Client: A leucine in a surface loop stands out in this site on a bacterial SpoU-type tRNA/rRNA methyltransferase domain protein.

The target sequence is: MFRRNLNIYIALENIRSLFNIGAVFRTCSFFGFTHVILVGYSGKTKNTKNKTILNKEILKSSLGSEKDLQITFLETANDLVKFCKENGLNLISIEQGLTSIELTEFIELNKSKKKSILGEGKGAVLVFGNEVSGVSDIVLKHSKATLEIPRLGKHNSLNITTACGIVLYELSRI

The starting 66-residue minibinder is: MRPLTLRERLTDRVERRVRGIEEHPGEPVPLSGAHGWQILDPAQRAEAVQMLRDKLASLLDVADAN

A model of the two together, with the target as the first chain:
């Protein structure tokens, strides 16, 4: 069942792994998030007419879920910022950093019926970044909030599909 | 003793980070993404503090409305 009718877009910025992109598509479809944005080279290739299309290798892990989604292709981080401004969408980054807050704090902040970052305007875009370099500085600068899943052990990174699942599950409980 | 409110927890987090930056010149500051931990000059450190305070103000507007 859908959460509080939040209009949430999932953006993947320069994600290298086609398998993980398809797994994210499944996760998005499972939680009822129908809007996915591919930024930079994430999941893209060219057809014989030099037109940008979805890389078919993604289908190996998306398992048909891509048909449930509206997929938007944007070339750059600046295009994502412009897209958000033009559509009244609040930009939110999933990243550890200087201004980040814990995911659970953000969820608590957004449970209110009076005012929330997720419910303000026409919705929100959550950005997951490159496996090595993370979310771009331009996206971070324009983000209303930056959310981290706290690292409690020795390993320094969390797979994007796992991170997406944790984030979307927590959002579904608002 | 009562639990801290969300406002108090967010304020404490940001103020701890601000104190860390202001009281420890020459120490690395944790940044995001590819930048990791960086040693910042005084102008960059002031900018980092301002970013923290601006983000806190935005978050508190939401928290206080509830």
């Amino acid at each position: 069942m859908f959460r509080r009718n939040l209009n949430i877009y999932i953006a993947l910025e320069n994600i290298r792994s086609l398998f993980n992109i398809g797994a994210v598509f499944r996760t998005c479809s499972f939680f009822g998030f129908t809007h996915v944005i591919l930024v930079g080279y994430s999941g893209k290739t060219k057809n014989t007419k030099n037109k940008t299309i979805l890389n078919k290798e993604i289908l190996k892990s998306s398992l048909g879920s891509e048909k449930d989604l509206q997929i938007t292709f944007l070339e750059t981080a600046n295009d994502l910022v412009k897209f958000c401004k033009e559509n009244g969408l609040n930009l939110i980054s999933i990243e550890q950093g200087l201004t980040s807050i814990e995911l659970t704090e953000f969820i608590e902040l957004n449970k209110s019926k009076k005012k929330s970052i997720l419910g303000e305007g026409k919705g929100a875009v959550l950005v997951f970044g490159n496996e090595v370099s993370g979310v771009s500085d331009i996206v971070l600068k324009h983000s209303k909030a930056t959310l981290e899943i706290p690292r409690l052990g020795k390993h320094n990174s969390l797979n994007i599909t796992t991170a997406c699942g944790i984030v979307l599950y927590e959002l579904s409980r608002i | 003793m009562r639990p801290l409110t969300l406002r108090e927890r967010l304020t404490d987090r940001v103020e701890r980070r601000v104190r860390g930056i202001e009281e420890h010149p020459g120490e690395p500051v944790p940044l995001s993404g590819a930048h990791g931990w960086q040693i910042l000059d005084p102008a960059q450190r002031a900018e980092a503090v301002q970013m923290l305070r601006d983000k806190l103000a935005s978050l508190l507007d939401v928290a206080d409305a509830n």

Consultant: That is target Leu98, met by both binder helices and the loop between them. The structures and outcomes we discuss are computed predictions, plausible but unverified by experiment.

Client: Binder loop residue Pro30 grazes target Gly97 and Leu98, while binder His35 hydrogen-bonds to target Asp137. What is expected from Pro30 to Tyr with His35 to Tyr?

Consultant: Predicted binding improves, so this becomes the baseline. Tyr30 lies against target Gln96 and Gly97, Tyr35 touches Asp137 without the hydrogen bond, and binder Leu31 pairs backbones with target Leu98. The loop may sit more snugly, though neither mutation earns sole credit.

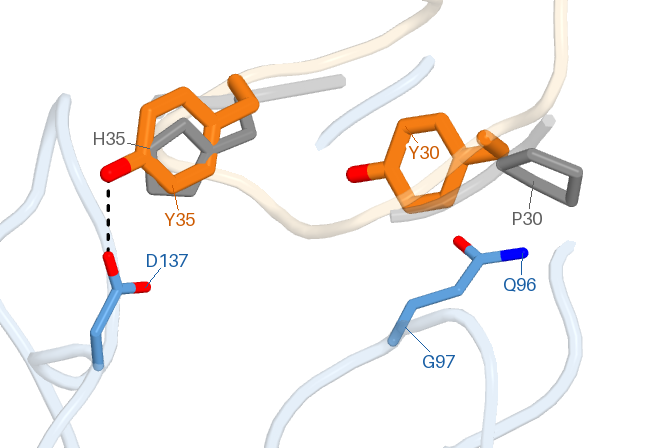
Pro30 to Tyr and His35 to Tyr, old side chains gray and new orange, with target Gln96, Gly97 and Asp137 in blue. The close-ups each come from a single predicted structure, whose polar contacts are dashed; a bond that most other predictions lack is treated as absent in the text.

Client: Glu47, in the binder's second helix, has no lasting target contact. Is predicted binding better or worse with Glu47 to Lys?

Consultant: Worse, by prediction. Lys47 makes no lasting contact either, yet binder Tyr30 loses its contacts and binder Gly33 its hydrogen bond to target Glu95. Nothing local explains this.

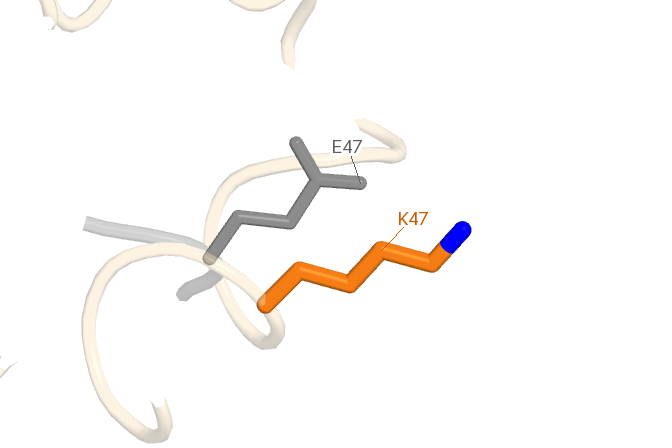
Glu47 to Lys, with no target residue close enough to show.

Client: Binder Tyr30 touches target Gln96 and Gly97, and second-helix Leu52 touches target Leu98 and Thr99. Does Tyr30 to Gln with Leu52 to Ile weaken the interaction?

Consultant: No, predicted binding is essentially unaffected, and the baseline stays. Gln30 hydrogen-bonds to Gln96 and pairs backbones with Leu98, while Ile52 keeps only Leu98. Gains and losses along the binder loop may cancel.

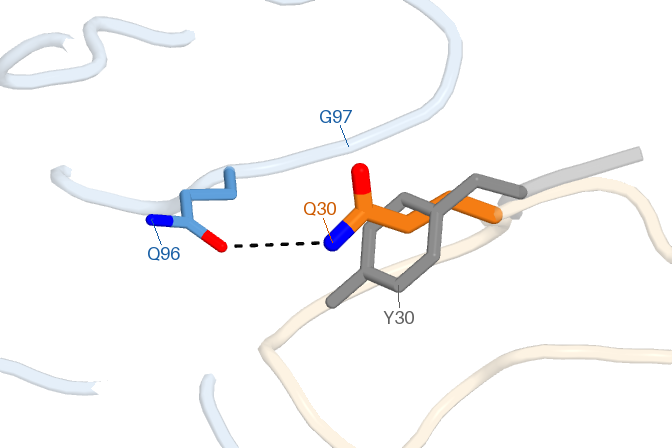
Tyr30 to Gln beside target Gln96 and Gly97.

Client: Binder Leu10, in the first helix, rests on target Ile101 and Glu105; Ala63, in the second, skims target Leu109. Is Leu10 to Tyr with Ala63 to Tyr better, worse or a tie?

Consultant: Far worse, as modelled. No reliable bound arrangement emerges. One or both rings may be too bulky for the space between helices and target.

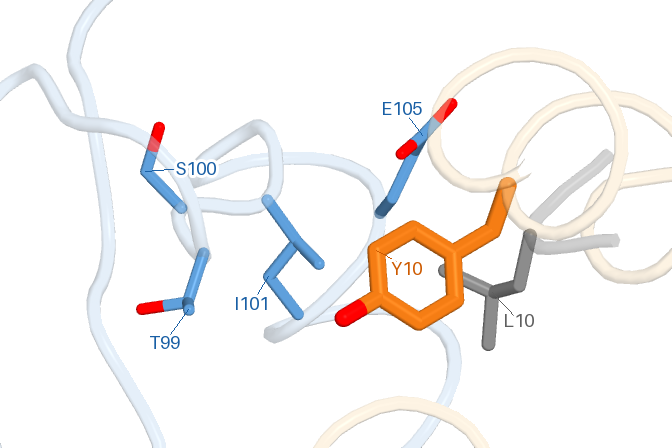
Leu10 to Tyr near target Ile101 and Glu105.

Client: What should I expect from Tyr30 to Trp with Ala65 to Tyr? Tyr30 covers target Gln96 and Gly97, and second-helix Ala65 meets target Lys115.

Consultant: Binding is expected to be about unchanged, so neither is kept. Both retain their partners, and Trp30 adds a hydrogen bond to the Gln96 backbone. Tyrosine may already cover that stretch adequately.

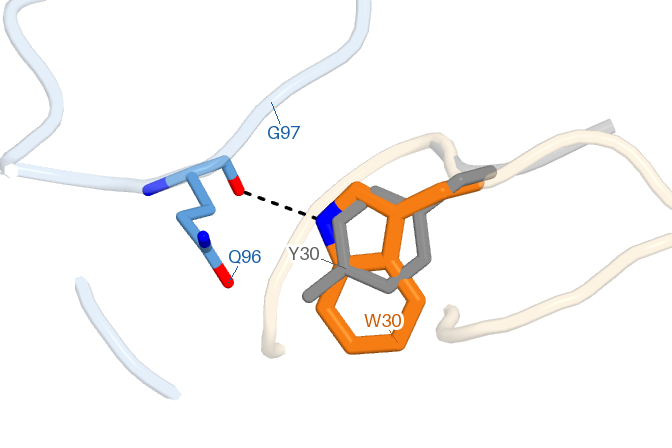
Tyr30 to Trp beside target Gln96 and Gly97.

Client: Binder Leu52 contacts target Leu98 and Thr99; Val62, along the same helix, contacts target Leu109, Lys115 and Ile117. Tell me whether Leu52 to Phe with Val62 to Trp is expected to bind better or worse.

Consultant: Much worse, the prediction says, with no trustworthy placement of the binder. Crowding by the aromatic rings is plausible, but either could be responsible.

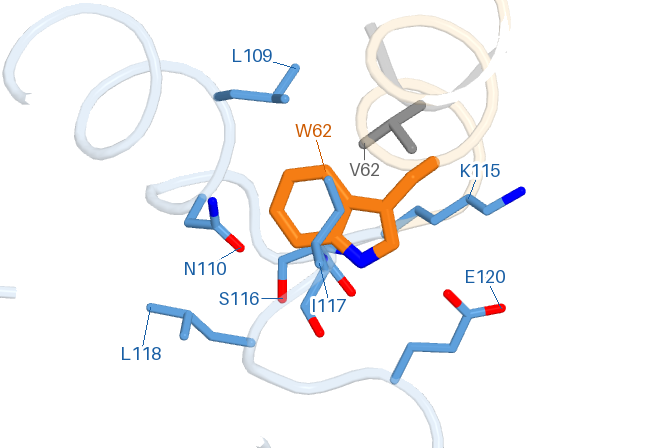
Val62 to Trp, overlaid on the earlier design's pose, near target Leu109, Lys115 and Ile117.

Client: Second-helix Lys55 leans on target Thr99 and hydrogen-bonds to the backbone of target Ser143. Does Lys55 to Arg weaken the interaction?

Consultant: No, it is predicted to tighten, and Arg55 joins the baseline. Its partners are the same, so contacts alone don't explain the gain. Arginine's broad, flat tip may fit them better.

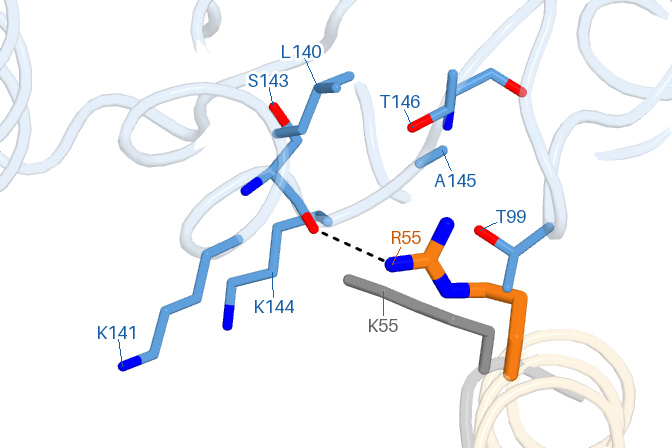
Lys55 to Arg near target Thr99, Ser143 and Lys144.

Client: Binder Val62 sits against target Leu109, Lys115 and Ile117. The binder's terminal Asn66 hydrogen-bonds to target Ser112 and the backbone of target Lys114 and Lys115. How would you tag Val62 to Thr with Asn66 to Phe?

Consultant: Far worse in predicted binding. Thr62 keeps only Ile117, Phe66 finds no stable partner, and binder Leu10 and Arg13 leave target Ile101. Added polarity at a greasy patch and lost terminal hydrogen bonds could both contribute.

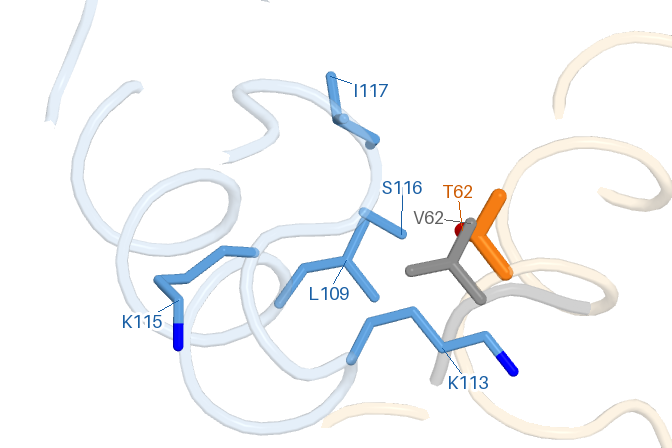
Val62 to Thr near target Leu109, Lys115 and Ile117.

Client: Binder Met1 has no persistent target contact, and Ala63 just brushes target Leu109. What is the likely outcome of Met1 to Gln with Ala63 to Val?

Consultant: Binding is predicted to improve, and both carry forward. Gln1 stays free, Val63 still only brushes Leu109, and binder Asp61 loses a salt bridge to target Lys115. These contacts leave the gain unexplained.

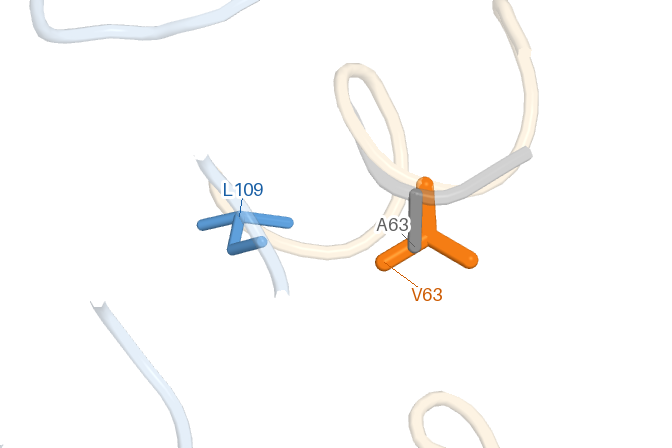
Ala63 to Val beside target Leu109.

Client: Binder Val62 now touches target Leu109 and Lys115. Does Val62 to Ile leave predicted binding better or worse?

Consultant: Neither; modelled binding looks about equal, so valine stays. Ile62 also reaches target Ile117, suggesting that an extra carbon fits but adds little.

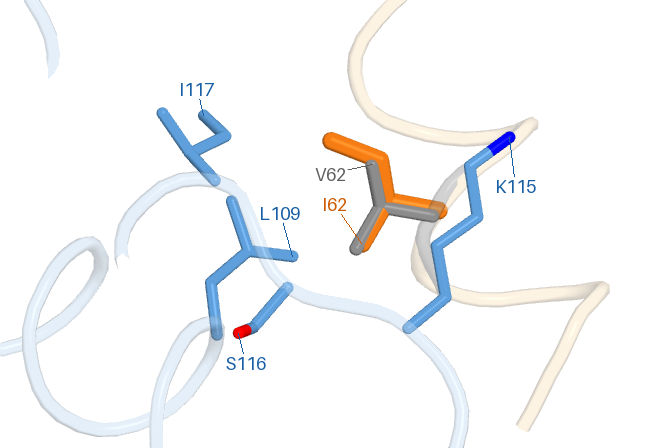
Val62 to Ile near target Leu109, Lys115 and Ile117.

Client: Binder Glu47 still lacks a steady partner on the target. Does Glu47 to Lys weaken this baseline's interaction?

Consultant: No, it is essentially unaffected in the prediction, and Glu47 stays. Lys47 remains unengaged, while binder Val63 settles against target Leu109. The earlier penalty may depend on the surrounding sequence.

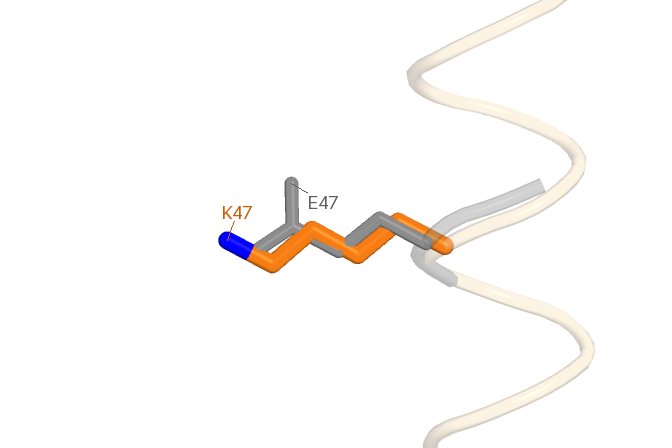
Glu47 to Lys, with no target residue within drawing range.

Client: Binder Arg55 contacts target Thr99 and bonds to the target's Ser143 backbone. Tag Arg55 to Met as better, worse or tie.

Consultant: A predicted tie, so arginine remains. Met55 loses the hydrogen bond but touches target Thr99 and Ile101. Nonpolar contact from a long side chain apparently compensates.

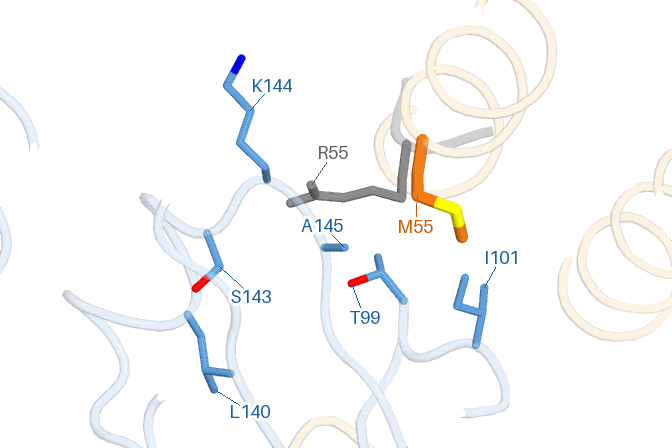
Arg55 to Met near target Thr99, Ile101 and Ser143.

Client: What do you expect from Tyr30 to Val, where the binder's ring lies over target Gln96 and Gly97?

Consultant: Computed binding is greatly diminished. Val30 merely grazes target Leu98, and binder Gly33 loses its bond to target Glu95. Short, branched valine seems unable to reach Gln96 as tyrosine, tryptophan and glutamine do.

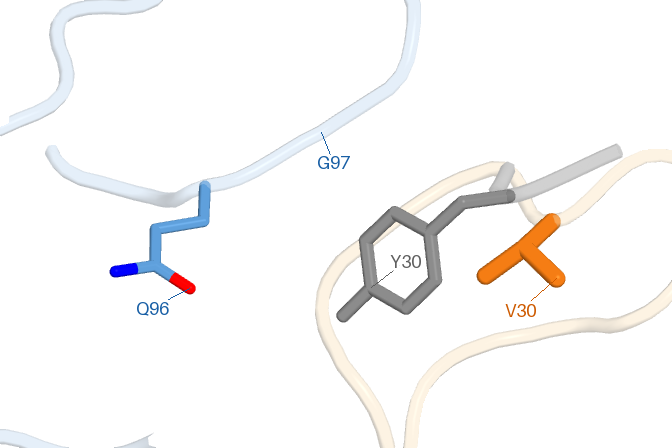
Tyr30 to Val beside target Gln96 and Gly97.

Client: In the binder's first helix, Arg13 forms salt bridges with target Glu102 and Glu105. Binder Arg17 pairs with target Glu148 and bonds to the target backbone at Leu98 and Ser100. Is Arg13 to Gln with Arg17 to Glu better or worse?

Consultant: Far worse, as computed, with no dependable bound structure. Removing two positive charges and adding a negative one likely clashes with this acidic surface, though the two effects cannot be separated.

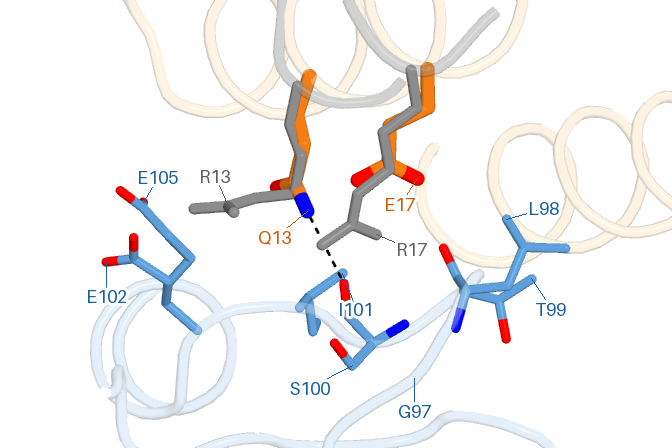
Arg13 to Gln and Arg17 to Glu near target Leu98, Ser100, Glu102 and Glu105.

Client: First-helix Val14 has no regular target contact, and second-helix Asp61 hardly reaches target Lys115. Does Val14 to Ala with Asp61 to Glu weaken the interaction?

Consultant: No, it is expected to tighten, making this variant the baseline. Ala14 is likewise unengaged, and Glu61 only skims Lys115. The contacts offer no explanation, although both new residues generally favor helices more than the old ones.

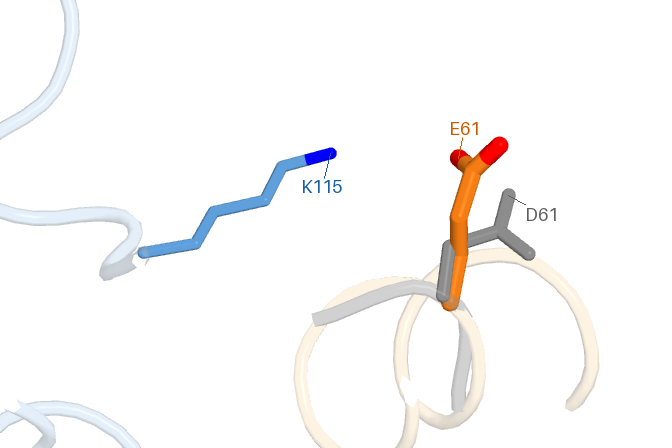
Asp61 to Glu beside target Lys115.

Client: Binder Arg55 now meets target Thr99, Ser143 and Lys144, and binder Val62 meets target Leu109 and Lys115. Better, worse or tie for Arg55 to Ala with Val62 to Ile?

Consultant: Worse, by prediction. Ala55 retains only Thr99, while Ile62 adds target Ile117. Since Ile62 alone ties on an earlier baseline, shortening residue 55 is the likelier cause.

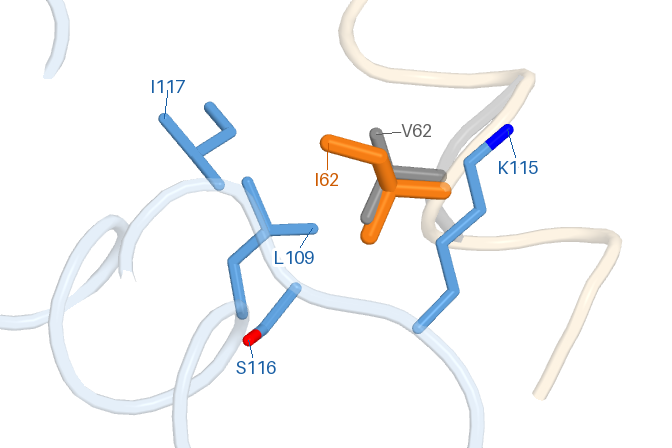
Val62 to Ile beside target Leu109, Lys115 and Ile117.

Client: With binder Arg55 holding those same partners, what is expected from Arg55 to Asn?

Consultant: Binding is expected to diminish. Asn55 touches target Thr99 but loses target Ser143 and Lys144. It seems too short for either arginine's hydrogen bond or methionine's nonpolar contact.

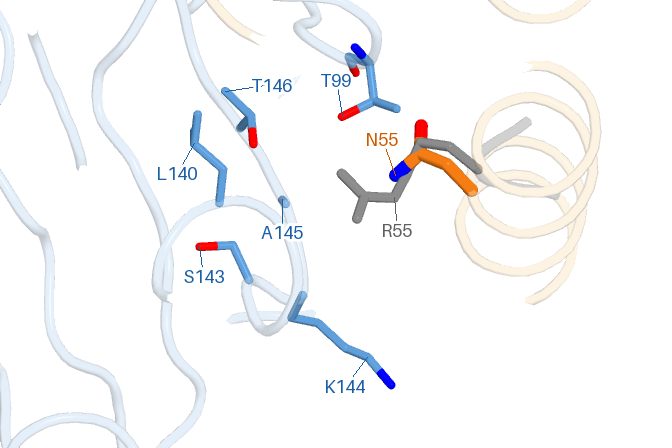
Arg55 to Asn near target Thr99, Ser143 and Lys144.

Client: Which design comes out best overall?

Consultant: The one combining Met1 to Gln, Val14 to Ala, Pro30 to Tyr, His35 to Tyr, Lys55 to Arg, Asp61 to Glu and Ala63 to Val. Its predicted binding is far better than the starting design's, with a confidently modelled interface.

Its sequence is: QRPLTLRERLTDRAERRVRGIEEHPGEPVYLSGAYGWQILDPAQRAEAVQMLRDRLASLLEVVDAN

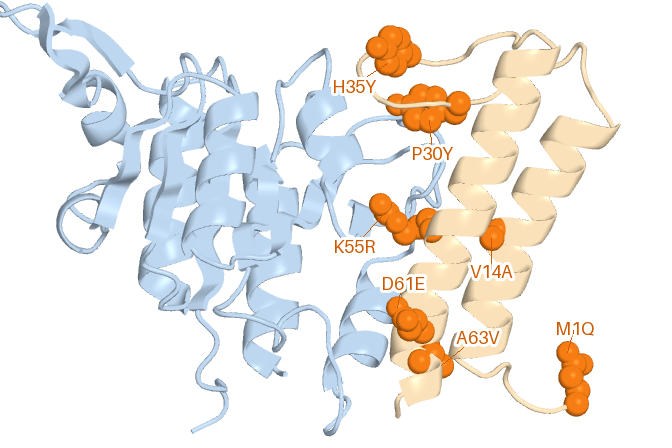
The final complex, target pale blue and binder pale orange, with side chains that differ from the start as orange spheres.

Client: What does this target want from a binder?

Consultant: The predictions favor arginines at binder positions 13 and 17, facing target Glu102, Glu105 and Glu148. In the binder loop, they favor a side chain at 30 that reaches target Gln96, such as tyrosine, alongside backbone hydrogen bonds to target Glu95, Leu98 and Ser133. Binder position 55 suits a long arginine or methionine over target Thr99.

They also favor moderate aliphatic residues on the helices: Leu10 against target Ile101, Leu52 against target Leu98, and valine or isoleucine at 62 against target Leu109. Binder Asn66 supplies hydrogen bonds at the tail.

They disfavor valine at 30 and short residues at 55. On the less certain evidence of paired mutations, avoid bulky aromatics at 10, 52, 62 and 63, a polar 62 with a nonpolar 66, and loss of positive charge at 13 and 17.